# Designing a nanobody against a DUF1843 domain

A tyrosine stands on one helix of this target, with a hydrophobic stretch on one side and acidic residues on the other. The target is a DUF1843 domain-containing protein from a Hyphomicrobiales bacterium, and the binder is a nanobody. Every structure and binding outcome here is a prediction, with no affinity measurement behind it.

Target sequence: MPRAFDPETVKIIALAYDSAWHEIEAASAKPMSPAQRTKASAELTKHLLAAVEGGERDPDKLRLIALESMKTK

Starting nanobody: QVQLQESGGGSVQAGGSLKLSCAASGRTSSIRGMGWFRQAPGQDREFVATIFNRGLILYADSVKGRFTISRDNAKNTGYLQMNSLKPEDTAVYYCAAVVVINGNPRNLDVYWGQGTQVTVSS

Co-folded model of the target and the binder:
């Protein structure tokens, strides 16, 4: 299935991604290394996009889904 | 108040390359992401690519592997490197910026450039 996002969905992804990333950074005792940032970004993106492609459009739910997935696996 | 100006469009033969630029001005500190959409005549505006401040990059499946989005934060400029162009890529390409409104990080909007024409001939 082609990945296609309308402008509203792009805004929702931006909001969820930024808020989730802020929470990850706030939980870190020190600044992430480039390698740590790359790994965290890849995991966050993977789970966030899977939820969006599954139909979720609530940015607060998207944030929580992405963060919860990163904690357990 | 963010203004976007595209450049770099033009005509190329199939297989060719172009690099689009999008210069942002105004309240650029409110930008959270930059991206590209495109619109062919008689069609809806189609997502192409987005790069967000914290590093998330998204591509439409139709351009993945051929297009590369990047950003120079010092210049407040986004770029779209388009390789292996096909006639199907012919469209007006619009720069878009996701912008925080009224200093509220939960209140976002999309600002648009005027568009730049890309024409790919066989």
């Amino acid at each position: 299935m082609p990945r296609a996002f309308d402008p509203e969905t792009v805004k929702i992804i931006a909001l969820a991604y930024d808020s989730a990333w802020h929470e990850i950074e706030a939980a870190s005792a020190k600044p992430m290394s480039p390698a740590q940032r790359t790994k965290a970004s890849a995991e966050l993106t993977k789970h966030l996009l899977a939820a969006v492609e599954g139909g979720e459009r609530d940015p607060d739910k998207l944030r929580l889904i992405a963060l919860e997935s990163m904690k357990t696996k | 108040q963010v203004q976007l100006q595209e450049s770099g469009g033009g005509s190329v033969q199939a297989g060719g390359s172009l690099k689009l630029s999008c210069a942002a001005s105004g309240r650029t500190s409110s930008i959270r992401g930059m991206g590209w959409f495109r619109q062919a005549p008689g069609q809806d505006r189609e997502f192409v690519a987005t790069i967000f401040n914290r590093g998330l990059i998204l591509y439409a499946d139709s351009v993945k592997g051929r297009f590369t989005i990047s950003r120079d934060n010092a210049k407040n400029t986004g770029y779209l490197q388009m390789n292996s162009l096909k006639p199907e890529d012919t469209a007006v390409y619009y720069c878009a910026a996701v912008v925080v409104i009224n200093g509220n990080p939960r209140n976002l909007d999309v600002y648009w450039g005027q568009g730049t024409q890309v024409t790919v001939s066989s």

Numbering runs sequentially along each chain and follows no antibody scheme. That tyrosine is the target's Y17. Initially, the binder's CDR2 covers Y17 and nearby V10, I13 and A14, its CDR3 reaches K11, L15 and D60, and its framework aromatics rest against F5, D6 and P7. Edits always refer to the binder, and each step is compared with the best design so far.

## Step 1: R54G, V100T and L108G

Predicted affinity increases. In CDR2, R54 lay against the target's Y17, D18 and W21, forming salt bridges with D18 and E25; glycine keeps only the backbone hydrogen bond to Y17. In CDR3, G108 gives up leucine's packing on the target's A14 and L15, and T100 just brushes L15.

Meanwhile, binder residues R32, F37 and V98 gain contacts with D18, V10 and K11, respectively. Less bulk may let the nanobody settle differently, though no single edit can be credited. All three are carried forward.

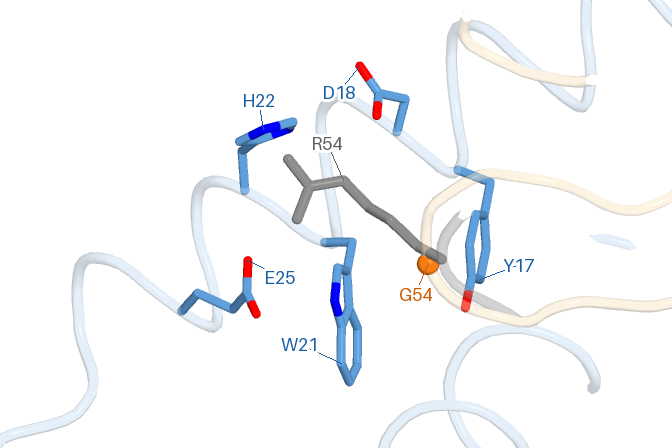
R54G near target Y17, D18, W21 and E25, with the old side chain gray, the new one orange and target residues blue. Here and below, any dashes link polar atoms that lie close in one sampled model; the description keeps to bonds found in a majority of the models.

## Step 2: V110I

Predicted binding is essentially unchanged. This CDR3 valine rests on the target's K11, and the larger isoleucine also reaches P7. The extra contact brings no clear benefit, so valine stays.

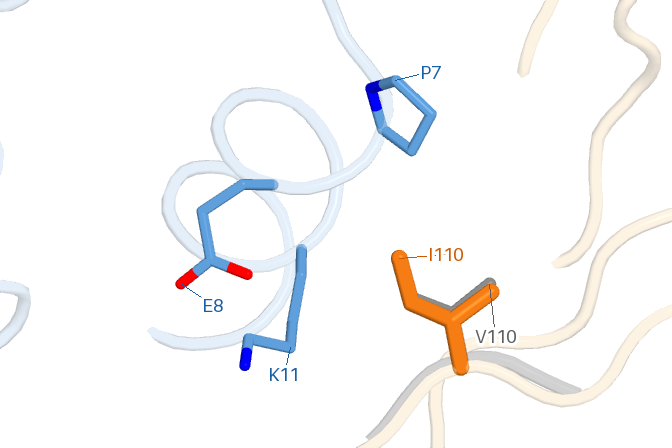
V110I beside target P7, E8 and K11.

## Step 3: G54H

The prediction hardly moves. Histidine retains the backbone bond to the target's Y17, lies against Y17, D18 and W21, and hydrogen-bonds to the latter two. Burying polar groups costs interactions with water, which may offset the new bonds. Glycine remains.

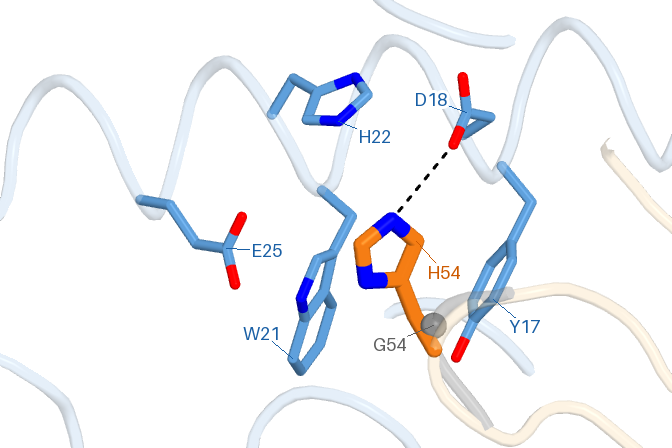
G54H with target Y17, D18 and W21.

## Step 4: G54N, L58F and R106V

This combination is computed to be strongly unfavorable, and no reliable binding pose emerges. Beforehand, G54 bonded to the target's Y17, CDR2's L58 nestled among F5, I13 and L49, and CDR3's R106 paired with D60. Phenylalanine might crowd the space around position 58, but without a pose the cause stays open. The edits are dropped.

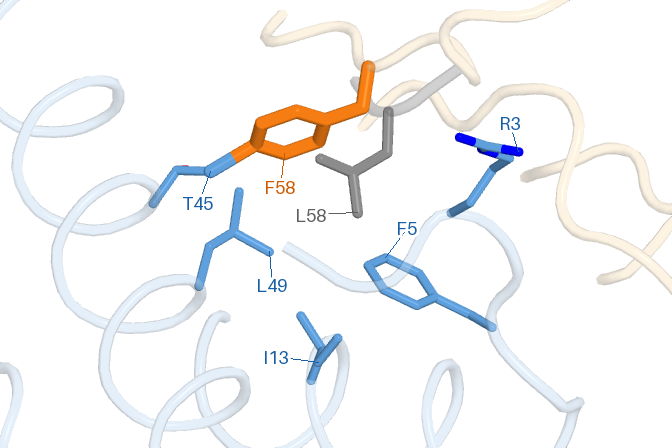
L58F near target F5, I13 and L49.

## Step 5: N53R and G54E

The pair comes out behind in the prediction and is set aside. Position 53 only grazes the target's D18, before and after. E54 gains a salt bridge to the target's R37 and a hydrogen bond to W21, but loses the backbone bond to Y17 and brings negative charge near D18 and E25. Repulsion plausibly outweighs the new bonds.

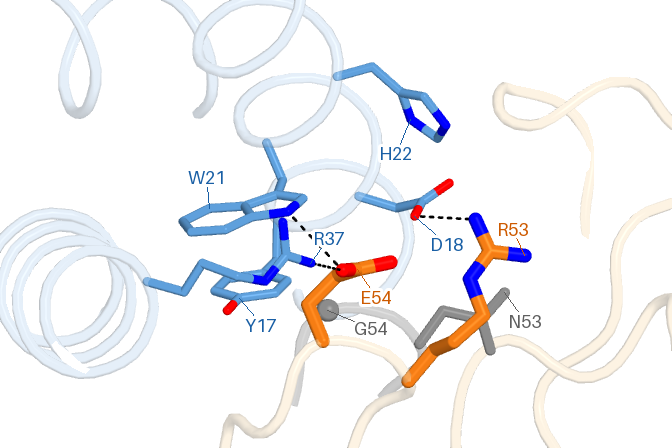
G54E and N53R with target Y17, D18, W21 and R37.

## Step 6: L58P

A large predicted loss follows. Leucine touched the target's F5, I13 and L49, whereas proline reaches only L49. The binder's L56 also loses contact with Y17, and its D61 loses a hydrogen bond to the backbone of R3. Proline, which is shorter and lacks a backbone NH, probably both underfills the patch and distorts the strand. Leucine is retained.

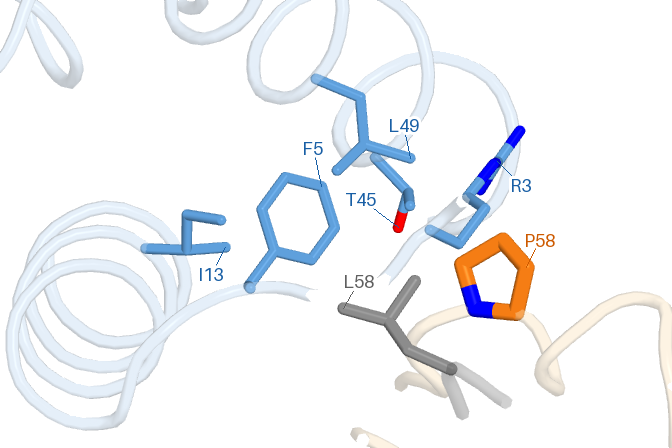
L58P facing target F5, I13 and L49.

## Step 7: R32H and L56F

Predicted binding is reduced, and neither edit is kept. In CDR1, histidine trades arginine's salt bridge with the target's D18 for a hydrogen bond. In CDR2, F56 adds the target's I13 to leucine's contacts with Y17 and T45. However, the binder's L58 loses I13, and G54 loses its bond to Y17, so the new packing may simply displace existing interactions.

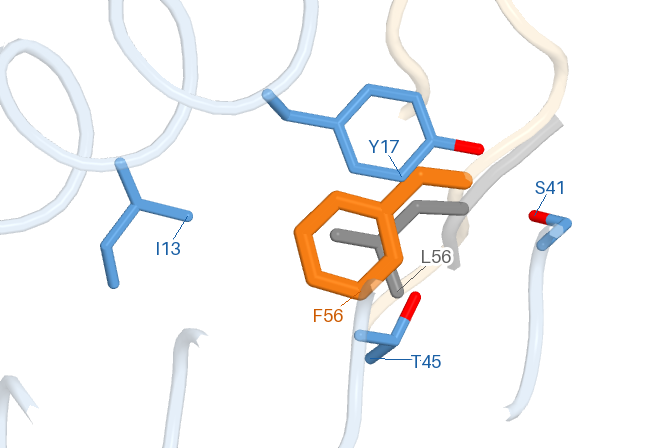
L56F among target I13, Y17, S41 and T45.

## Step 8: F52N and R106E

Predicted affinity stays about level. CDR2's F52 covered the target's V10, I13, A14 and Y17, while asparagine touches only A14. E106 replaces the salt bridge to the target's D60 with a like-charge encounter, though arginine's own clash of charge with R63 disappears. The contacts suggest a loss and do not explain the tie. The best design so far stands.

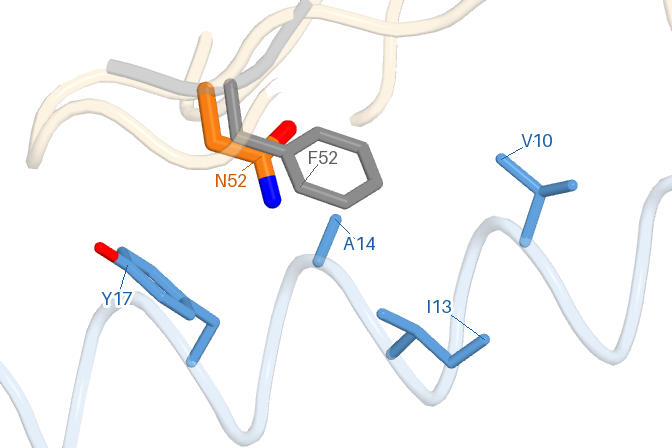
F52N opposite target V10, I13, A14 and Y17.

## Step 9: L56M and G108L

Predicted affinity decreases. M56 keeps contact with the target's Y17 and T45 and adds I13, while the restored L108 leans on L15. Elsewhere, the binder's R32 loses its packing on D18, and F37 and T50 lose V10. This partly reverses step 1, hinting that bulk at 108 props the surfaces apart, although methionine may contribute. Both edits are discarded.

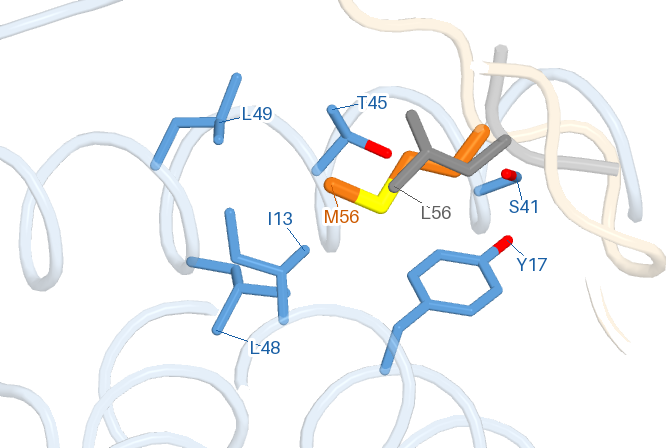
L56M near target I13, Y17, T45 and L49.

## Step 10: R32Y, V98L and R106K

This design falls far behind in the prediction and is dropped. Y32 hydrogen-bonds to the target's D18 in place of the salt bridge. In CDR3, L98 holds K11 but loses valine's contact with A14, and K106 lies on L15, away from D60. Binder residues F37, F52 and G54 also lose contacts along that helix, suggesting a poorer overall fit.

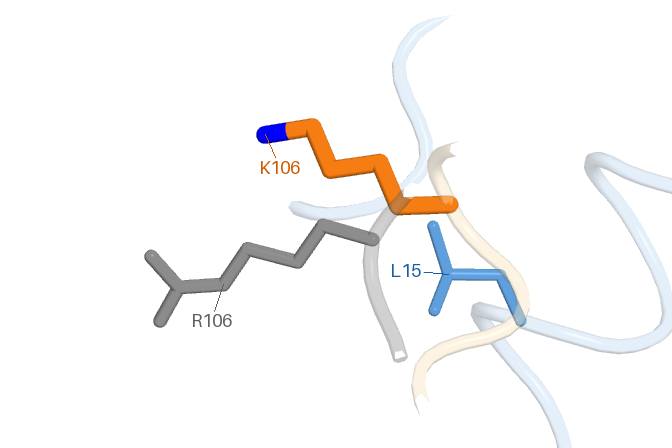
R106K near target L15, with the old binder laid onto the new pose.

## Step 11: G55S, T100Y and G108Y

The predicted loss is severe, leaving no trustworthy pose. All the original residues made only glancing contact: CDR2's G55 with the target's Y17, T100 with L15, and G108 with K11 and L15. Light contact need not mean spare room, and the tyrosines may be too large here. None of the edits survives.

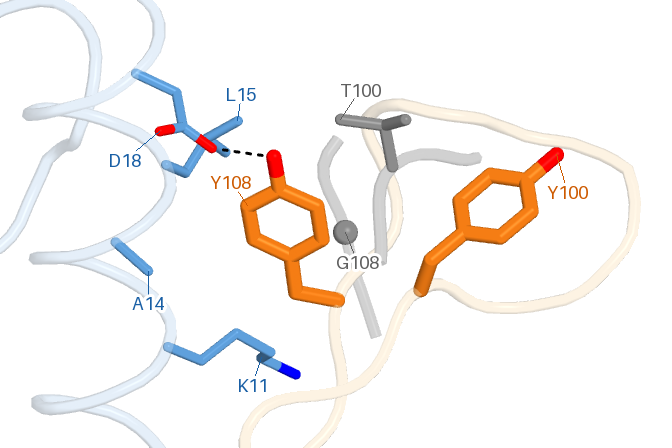
G108Y and T100Y near target K11, A14, L15 and D18.

## Step 12: Y59V

There is no clear change in predicted binding. This CDR2 tyrosine only skims the target's R3, and valine makes no lasting contact. The position appears peripheral, and tyrosine stays.

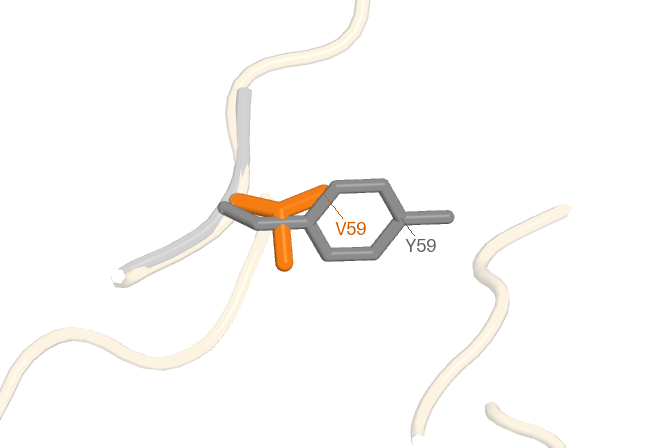
Y59V, with no target residue close enough to be drawn.

## Step 13: R32Y

Alone, this edit is computed to be roughly neutral. Tyrosine exchanges the salt bridge with the target's D18 for a hydrogen bond and also reaches A14. The pose shifts, with the binder's L56 gaining I13 and A14 while F37, F52 and G54 lose contacts. The large loss in step 10 therefore probably required V98L, R106K or both. Arginine stays in place.

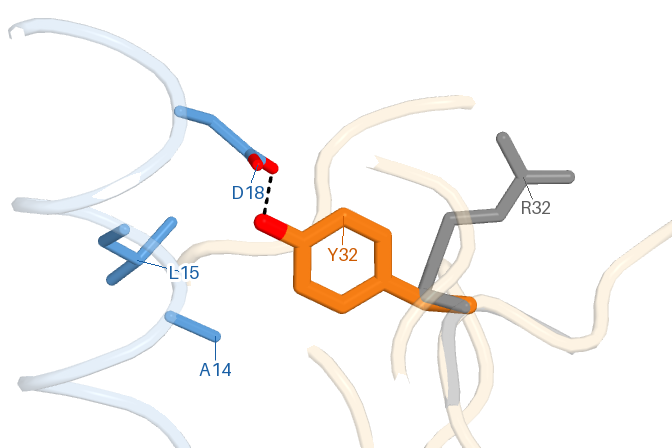
R32Y beside target A14, L15 and D18, with the old binder laid onto the new pose.

## Step 14: R106S

Predicted binding is improved. Arginine formed a salt bridge with the target's D60 but sat near the positive R63. Serine hydrogen-bonds to D60 without that repulsion, while the binder's D61 loses its bond to R3.

Removing positive charge is unlikely to be the whole explanation, since glutamate and valine did so in combinations that brought no predicted gain. A small, neutral hydrogen-bond donor seems to suit this spot. S106 is carried forward.

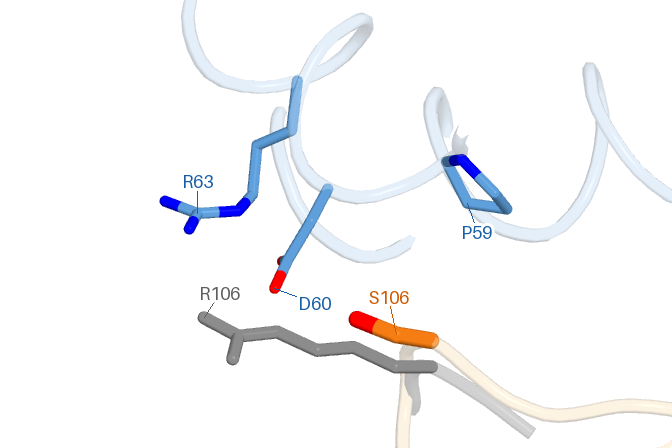
R106S with target P59, D60 and R63.

## Step 15: R32I, G55Y and L56F

The trio comes out ahead in the prediction. I32 gives up the salt bridge but lies against the target's A14, L15 and D18. Where glycine only brushed Y17, Y55 reaches P34, R37 and T38 on the next helix and makes a backbone hydrogen bond to S41. F56 adds I13 and L49 to its contacts with Y17 and T45, and the binder's N53 now hydrogen-bonds to Y17 as G54 lets go.

Broader packing across both helices probably helps. L56F also appeared in the predicted loss of step 7, so its value may depend on its partners. All three edits are adopted.

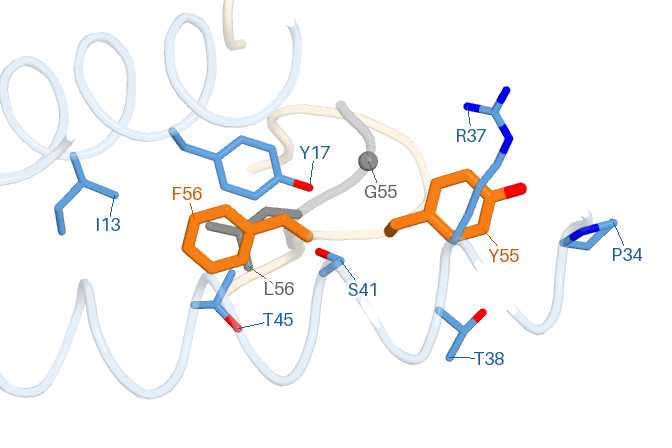
L56F and G55Y with target I13, Y17, P34, R37, T38, S41 and T45.

## Step 16: N53S and G54P

The result is a predicted gain, and both edits are kept. Serine preserves asparagine's hydrogen bond and packing with the target's Y17, while position 54 has no persistent contact before or after. The contacts do not explain the gain, though proline may stiffen CDR2 in a suitable shape.

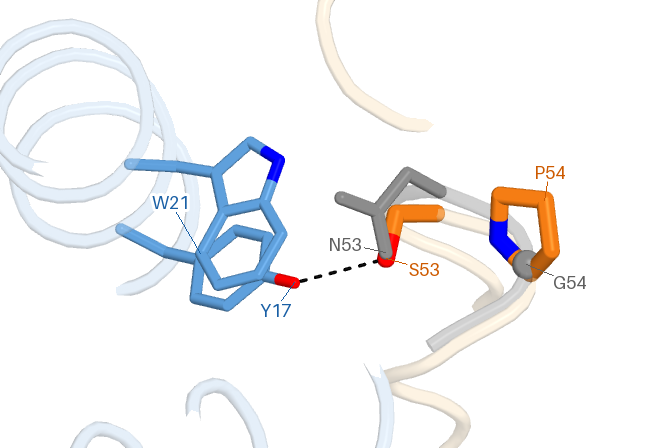
N53S and G54P near target Y17 and W21.

## The resulting design

The best design overall comes from step 16 and carries R32I, N53S, G54P, G55Y, L56F, V100T, R106S and L108G. Its predicted binding is far better than that of the start, and its interface is modelled with confidence.

Final nanobody: QVQLQESGGGSVQAGGSLKLSCAASGRTSSIIGMGWFRQAPGQDREFVATIFSPYFILYADSVKGRFTISRDNAKNTGYLQMNSLKPEDTAVYYCAAVVTINGNPSNGDVYWGQGTQVTVSS

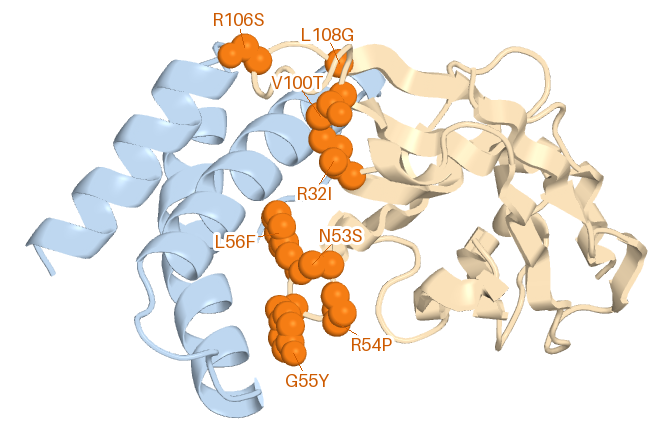
The final complex, with the target pale blue, the binder pale orange and side chains that differ from the start shown as orange spheres.

## What this target wants

The predictions favor broad hydrophobic coverage around the target's Y17 and along its helix. Binder F56 spans I13, Y17, T45 and L49, Y55 extends to R37 and T38, and I32 covers A14 and L15. These arrived together, so they are best treated as a set. F52 also lies along the helix, though its replacement was tolerated alongside R106E.

Toward the target's N-terminus, the modelled interface rests on framework aromatics F37, F47 and W112, with leucine at 58 against F5 and valines at 98 and 110 against K11. Small polar groups are favored for hydrogen bonding, with S53 meeting Y17 and S106 meeting D60. Binder position 54 needs no side-chain contact, and the best designs pair a small residue at 100 with glycine at 108.

The predictions argue against proline at 58 and, less directly because other edits came along, against bulk at 100 and 108 or negative charge at 54. They also give little reason to chase salt bridges: those at binder positions 32, 54 and 106 all disappear as predicted binding improves.